The site studied here, on the highly reducing polyketide synthase FUM1 of the Colletotrichum orbiculare species complex, posed a problem of mixed chemistry. Its helices and loops placed leucine and isoleucine side chains, which are readily buried, beside acidic and hydroxyl groups, which need water or polar partners.

Target sequence: MSNEELSRAVRELSSNIVSLQSDETTSFLATHIGKTLCEFQLRREPGLDLQARLTDIGMDSLVSIEIRAWIRQWLGVDLATLENVGSGNLHKLAVTVQKRMMIAKHNSKT

Starting 90-residue minibinder: MEELRRLFRELQAVLAIYLYGPSEELREEVKYLIDRVVNLSVEVIETEEDREIKREAYTILHRVVRAAYKQFGPEAADLPAVRRYRRYAQ

Folding the sequences together gives this model.
């Protein structure tokens, strides 16, 4: 899935608060964030485990800069570096992104 | 190549500290290390014959230049090596 297709899928999910809150959306986000982390490292994606520690996936200072910019550009939310590195694993990072999307949706109604 | 790997590890470590607790001193150290790593990466690419060594140096160069622009924006171009080799961010 391209980043443009991902962005459209996220916009569609964000149109419905129930869909945005779902565990399916969490897994969808975690999977695509994980694939992108591997791409930043020019690495293959060898059976992505959403519960693996971010450090085991190769999260480091350079990757954290890249993923922050990517999340902002394509997912529409900004997680400071400590927020993205400090999440522990892909699932928790996806939950954090998901919560920020819900906050952003609420604020867009003002 | 061993020196490039050592400098890259040092850059990653100092950058992690900087991102956790930014300071002007750490920012200047990060910029200094970026400049050193970029220049040495290009030297390795230009002088090494081993394809895998060149690939490793290219990967370091690409990742460092991209991260520099993402972290510092246009100010990254104030680093001579980053400005000179900005095409590697693509």
């Amino acid at each position: 899935m391209s980043n443009e297709e991902l962005s459209r899928a996220v916009r569609e999910l964000s149109s419905n608060i129930v869909s945005l809150q779902s565990d399916e959306t969490t897994s969808f986000l975690a999977t695509h964030i994980g694939k992108t982390l591997c791409e930043f490292q020019l690495r293959r994606e060898p059976g992505l485990d959403l519960q693996a520690r971010l450090t085991d996936i190769g999260m480091d200072s350079l990757v954290s800069i890249e993923i922050r910019a990517w999340i902002r550009q394509w997912l529409g939310v900004d997680l400071a570096t400590l927020e993205n590195v400090g999440s522990g694993n892909l699932h928790k990072l996806a939950v954090t992104v998901q919560k920020r999307m819900m906050i952003a949706k609420h604020n867009s109604k003002t | 190549m061993e020196e490039l790997r050592r400098l890259f590890r040092e850059l990653q470590a100092v950058l992690a500290i900087y991102l956790y607790g930014p300071s002007e001193e750490l920012r200047e150290e990060v910029k200094y290390l970026i400049d050193r790593v970029v220049n040495l990466s290009v030297e390795v690419i230009e002088t090494e014959e081993d394809r895998e060594i060149k690939r490793e140096a290219y990967t370091i160069l690409h990742r460092v230049v991209r991260a520099a622009y993402k972290q510092f924006g246009p100010e990254a171009a104030d680093l001579p090596a980053v400005r000179r080799y900005r095409r590697y961010a693509q």

All structures and outcomes were computed predictions, and none was measured in the laboratory. Each candidate was made from, and compared with, the best design so far, called the template. Residues belong to the binder unless marked as the target's.

## Candidate 1: L19A + Y20I

Predicted binding after L19A + Y20I was far weaker. In the template's first helix, L19 had rested against target S61, I65 and T81, and Y20 against target L82. The candidate could not be placed reliably, perhaps because both smaller side chains covered less of this patch.

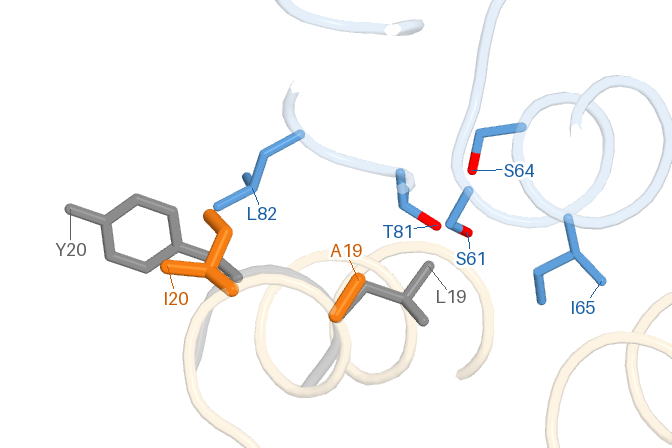
L19A + Y20I overlaid on the template pose near target S61, I65, T81 and L82, with old side chains gray, new ones orange and target residues blue. Throughout, dashed lines are the polar contacts of just the one model drawn; the discussion ignores those that don't recur across predictions.

## Candidate 2: L19E + R66P

For the L19E + R66P variant, the modelled interface bound far worse, and its geometry was uncertain. Glutamate brought charge to the leucine's place beside target I65. Proline removed the salt bridge from R66 to target E66 and could also have distorted helix 3.

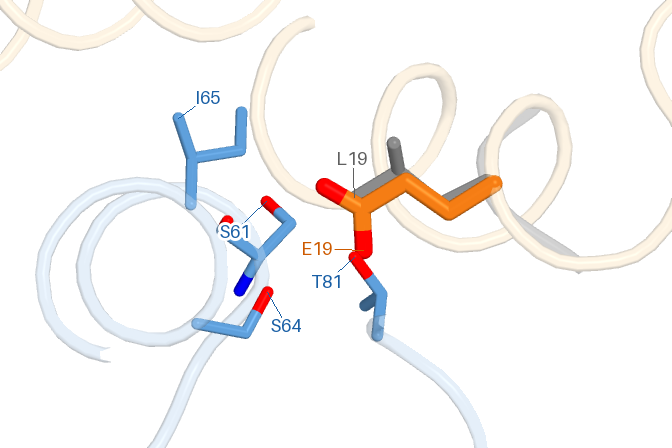
L19E overlaid on the template pose near target S61, S64, I65 and T81.

## Candidate 3: A16L + Q71F

The binder was altered by A16L + Q71F, and its predicted grip loosened. A16 had only grazed target S61, while Q71 lay against target I65. Both replacements added bulk and may have crowded the interface, although no dependable pose emerged to confirm this.

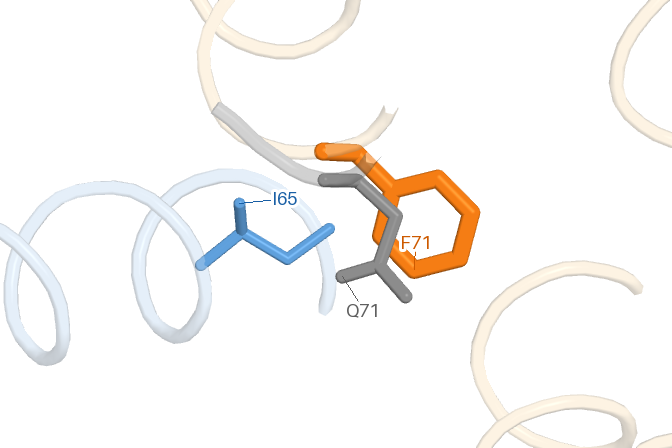
Q71F beside target I65.

## Candidate 4: A16P + V64Q

Taken as a pair, A16P + V64Q appeared to disfavor binding strongly in the prediction. The old residues had made only marginal contact, A16 with target S61 and V64 with target L62. The binding mode became uncertain, possibly because proline disrupted helix 1 or polar glutamine fitted poorly in helix 3.

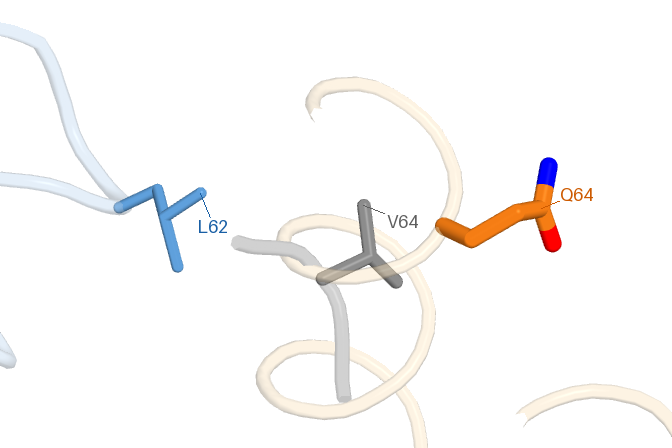
V64Q near target L62.

## Candidate 5: A67L + V82S

The A67L + V82S mutant was expected to bind far less avidly than the template. A67 had sat at the edge of contact with target L62 and I65, where leucine may have been too large. V82, in helix 5, had no steady target contact, so serine could have acted through the fold. The candidate's placement was unresolved.

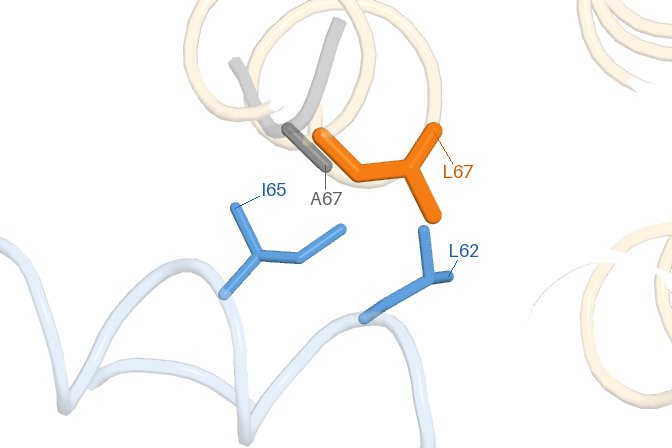
A67L overlaid on the template pose near target L62 and I65.

## Candidate 6: F8L + T59V

Predicted binding after F8L + T59V was stronger, and this candidate became the template. L8 only brushed target L62, which F8 had contacted fully, while V59 kept the threonine's contact with target L42. Exchanging a hydroxyl for a methyl group plausibly suited that leucine, but neither mutation was tested alone.

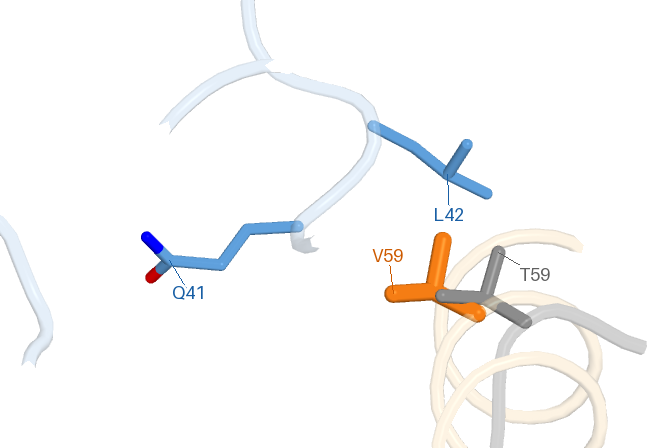
T59V beside target Q41 and L42.

## Candidate 7: I17A + L19I

For the I17A + L19I variant, the modelled interface bound worse. I19 met target I65 and T81 just as L19 had, and position 17 made no steady target contact before or after. The contacts therefore left the loss unexplained.

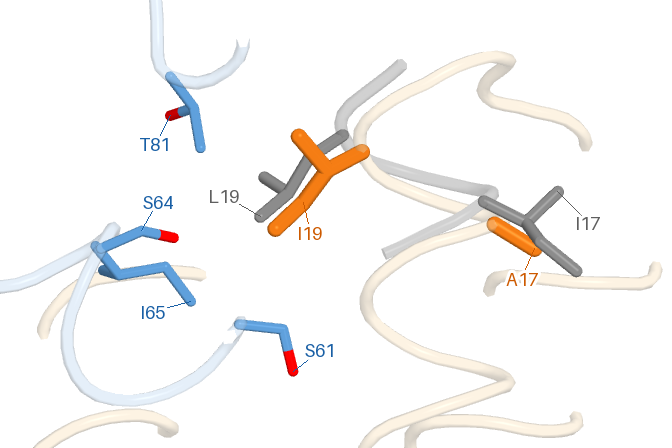
I17A + L19I, shown with target S61, S64, I65 and T81.

## Candidate 8: L19M + R63I

The binder was altered by L19M + R63I, and its predicted grip loosened greatly. Flexible methionine replaced the leucine against target I65 and T81. R63 had touched target Q41 and formed a salt bridge with target D60, which isoleucine could not do. No reliable pose was found, and the two effects could not be separated.

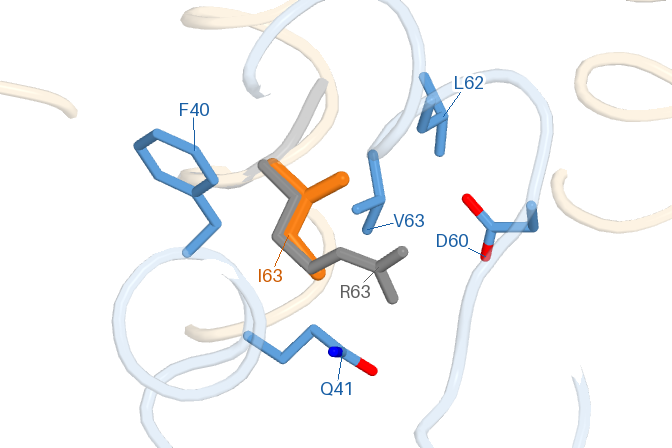
R63I overlaid on the template pose near target Q41, D60, L62 and V63.

## Candidate 9: Q12V + R66N

Together, Q12V + R66N appeared to disfavor binding strongly, leaving the modelled orientation in doubt. Q12 had hydrogen-bonded to target D60, made a backbone hydrogen bond with target S61 and touched target L62. Valine offered no side-chain hydrogen bonds, and neutral asparagine could not sustain the salt bridge to target E66. Either polar loss may have mattered.

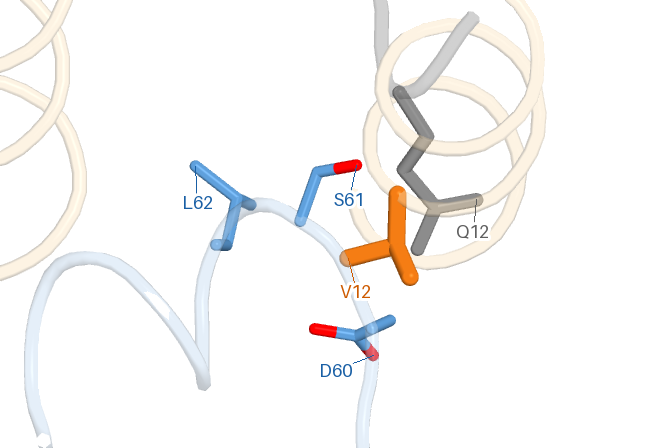
Q12V near target D60, S61 and L62.

## Candidate 10: L15V + K70V

The L15V + K70V mutant was expected to bind more avidly than the template, and replaced it. L15 had reached target S61, L62 and I65, whereas V15 kept only target S61. Position 70 switched from target A69 to target I65. A compact nonpolar group may have suited that isoleucine, offsetting the shorter reach at position 15.

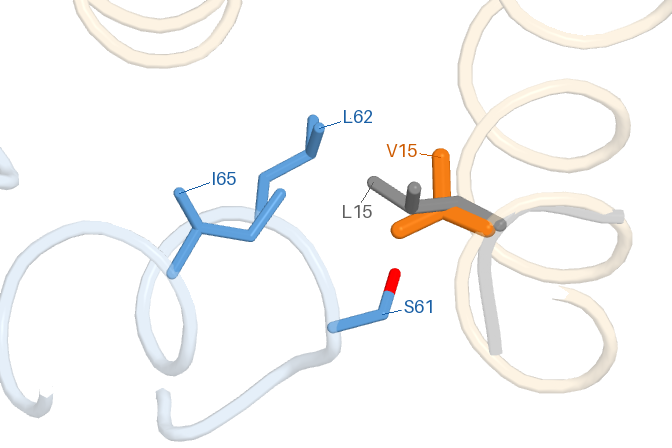
L15V near target S61, L62 and I65.

## Candidate 11: Q12N + Q71A

Predicted binding after Q12N + Q71A was weaker. The shorter N12 still touched target D60 and L62 and added hydrogen bonding to target S61, but lost the hydrogen bond to target D60. A71 remained against target I65, with less surface to offer. The new bonding apparently did not compensate for these changes.

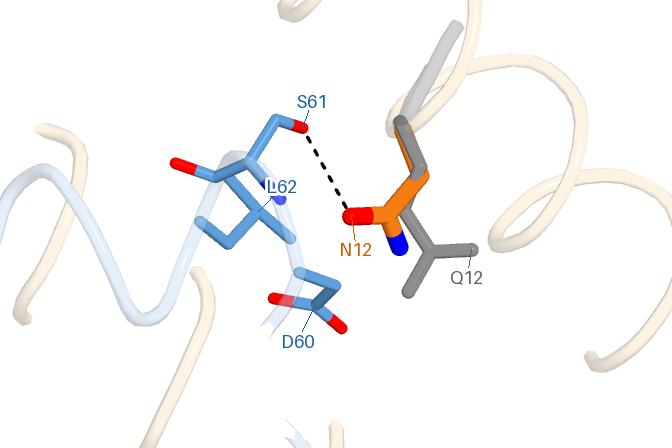
Q12N near target D60, S61 and L62.

## Candidate 12: V15A + A67S

For the V15A + A67S variant, the modelled interface bound far worse and had no well-defined arrangement. Alanine trimmed the side chain that had met target S61, and serine put a hydroxyl near target L62 and I65. Reduced nonpolar coverage was a plausible cause.

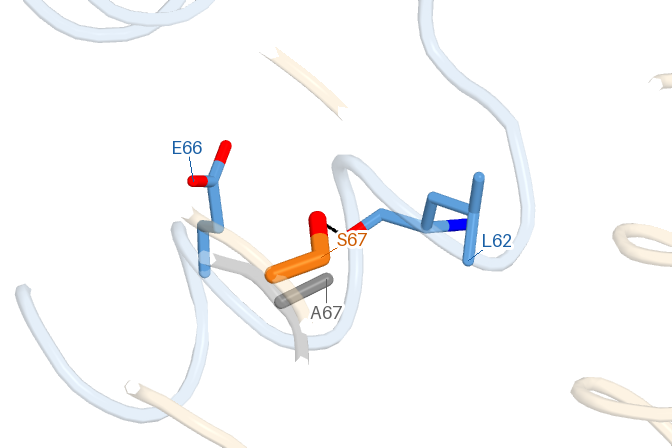
A67S near target L62 and E66.

## Candidate 13: L11W + V70M

The binder was altered by L11W + V70M, and its predicted grip loosened sharply. L11 had lain against target L62, and V70 against target I65. Both replacements were nonpolar but larger, suggesting a poor steric fit, though the complex was too uncertain to show one.

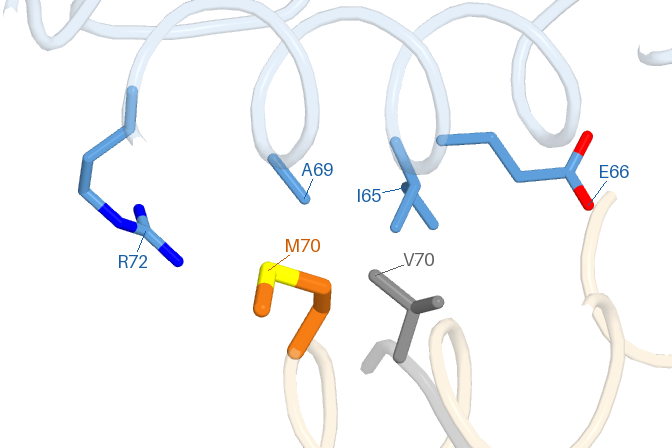
V70M near target I65, E66, A69 and R72.

## Candidate 14: L11N + Y20D

In combination, L11N + Y20D appeared to disfavor binding strongly in the prediction, with no trustworthy placement. An amide replaced the leucine facing target L62, and a carboxylate replaced the ring facing target L82. Neither group was likely to shed water readily beside a leucine.

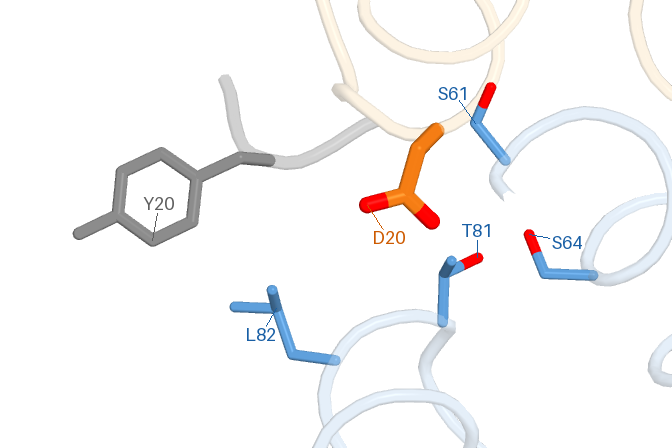
Y20D overlaid on the template pose near target S61, S64, T81 and L82.

## Candidate 15: Q12H + L19S

The Q12H + L19S mutant was expected to bind far less avidly than the template. H12 hydrogen-bonded to target S61 and touched target D60 and L62, but lacked the hydrogen bond to target D60. S19 kept target T81 and lost target I65, as did Q71. New contacts, from R66 to target F40 and V70 to target E66, suggested a shifted and less favorable fit.

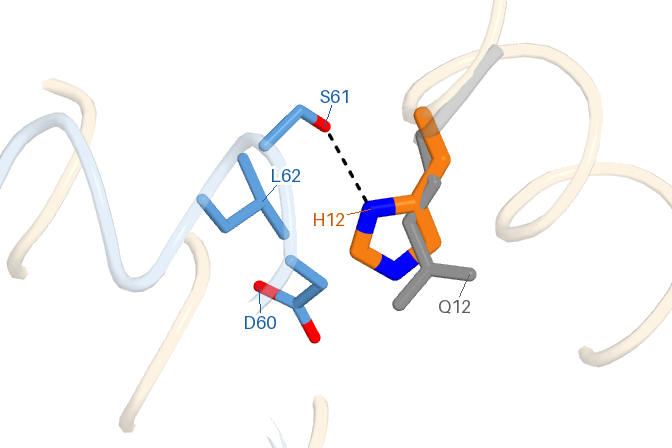
Q12H near target D60, S61 and L62.

## Candidate 16: L8F + R63I

Predicted binding after L8F + R63I was stronger, and the candidate became the template. Restored F8 regained full contact with target L62. I63 gave up the salt bridge to target D60, kept target Q41 and added target L62 and V63. V15 and A67 also closed on target L62 as Q12 withdrew from it, so a nonpolar cluster apparently outweighed the lost charge pair. R63I had also been part of the much weaker candidate 8, but both its partner mutation and the template differed there.

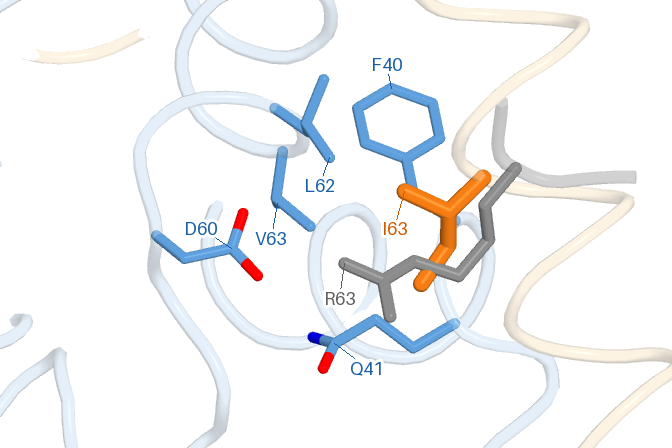
R63I near target Q41, D60, L62 and V63.

## Final design and site preferences

Candidate 16 was the best design overall. It carried L15V + T59V + R63I + K70V, had a confidently modelled interface and was predicted to bind far better than the starting design.

Final sequence: MEELRRLFRELQAVVAIYLYGPSEELREEVKYLIDRVVNLSVEVIETEEDREIKREAYVILHIVVRAAYVQFGPEAADLPAVRRYRRYAQ

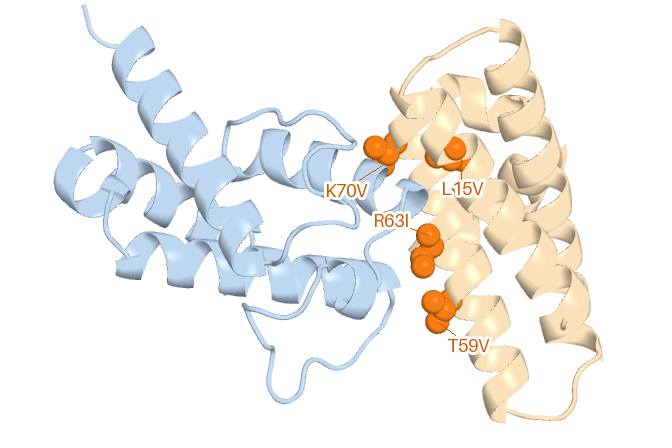
The final complex, with the target pale blue, the binder pale orange and side chains differing from the start as orange spheres.

Because mutations came in pairs, preferences at single positions remained inferences. The predictions favored nonpolar side chains of closely matched size on helices 1 and 3. F8, L11, V15, I63 and A67 surrounded target L62, while L19, V70 and Q71 covered target I65. Y20 met target L82, and Y58, V59 and H62 met target L42.

Among polar contacts, the predictions favored keeping glutamine at position 12, hydrogen-bonded to target D60 and S61, and arginine at position 66, paired with target E66. The salt bridge from position 63 was dispensable. Changes to avoid, on this evidence, were prolines within the helices, added bulk at positions 11, 16, 67 and 71, small polar residues facing the target's leucines, and replacement of L19, where every substitution tried belonged to a candidate with weaker predicted binding.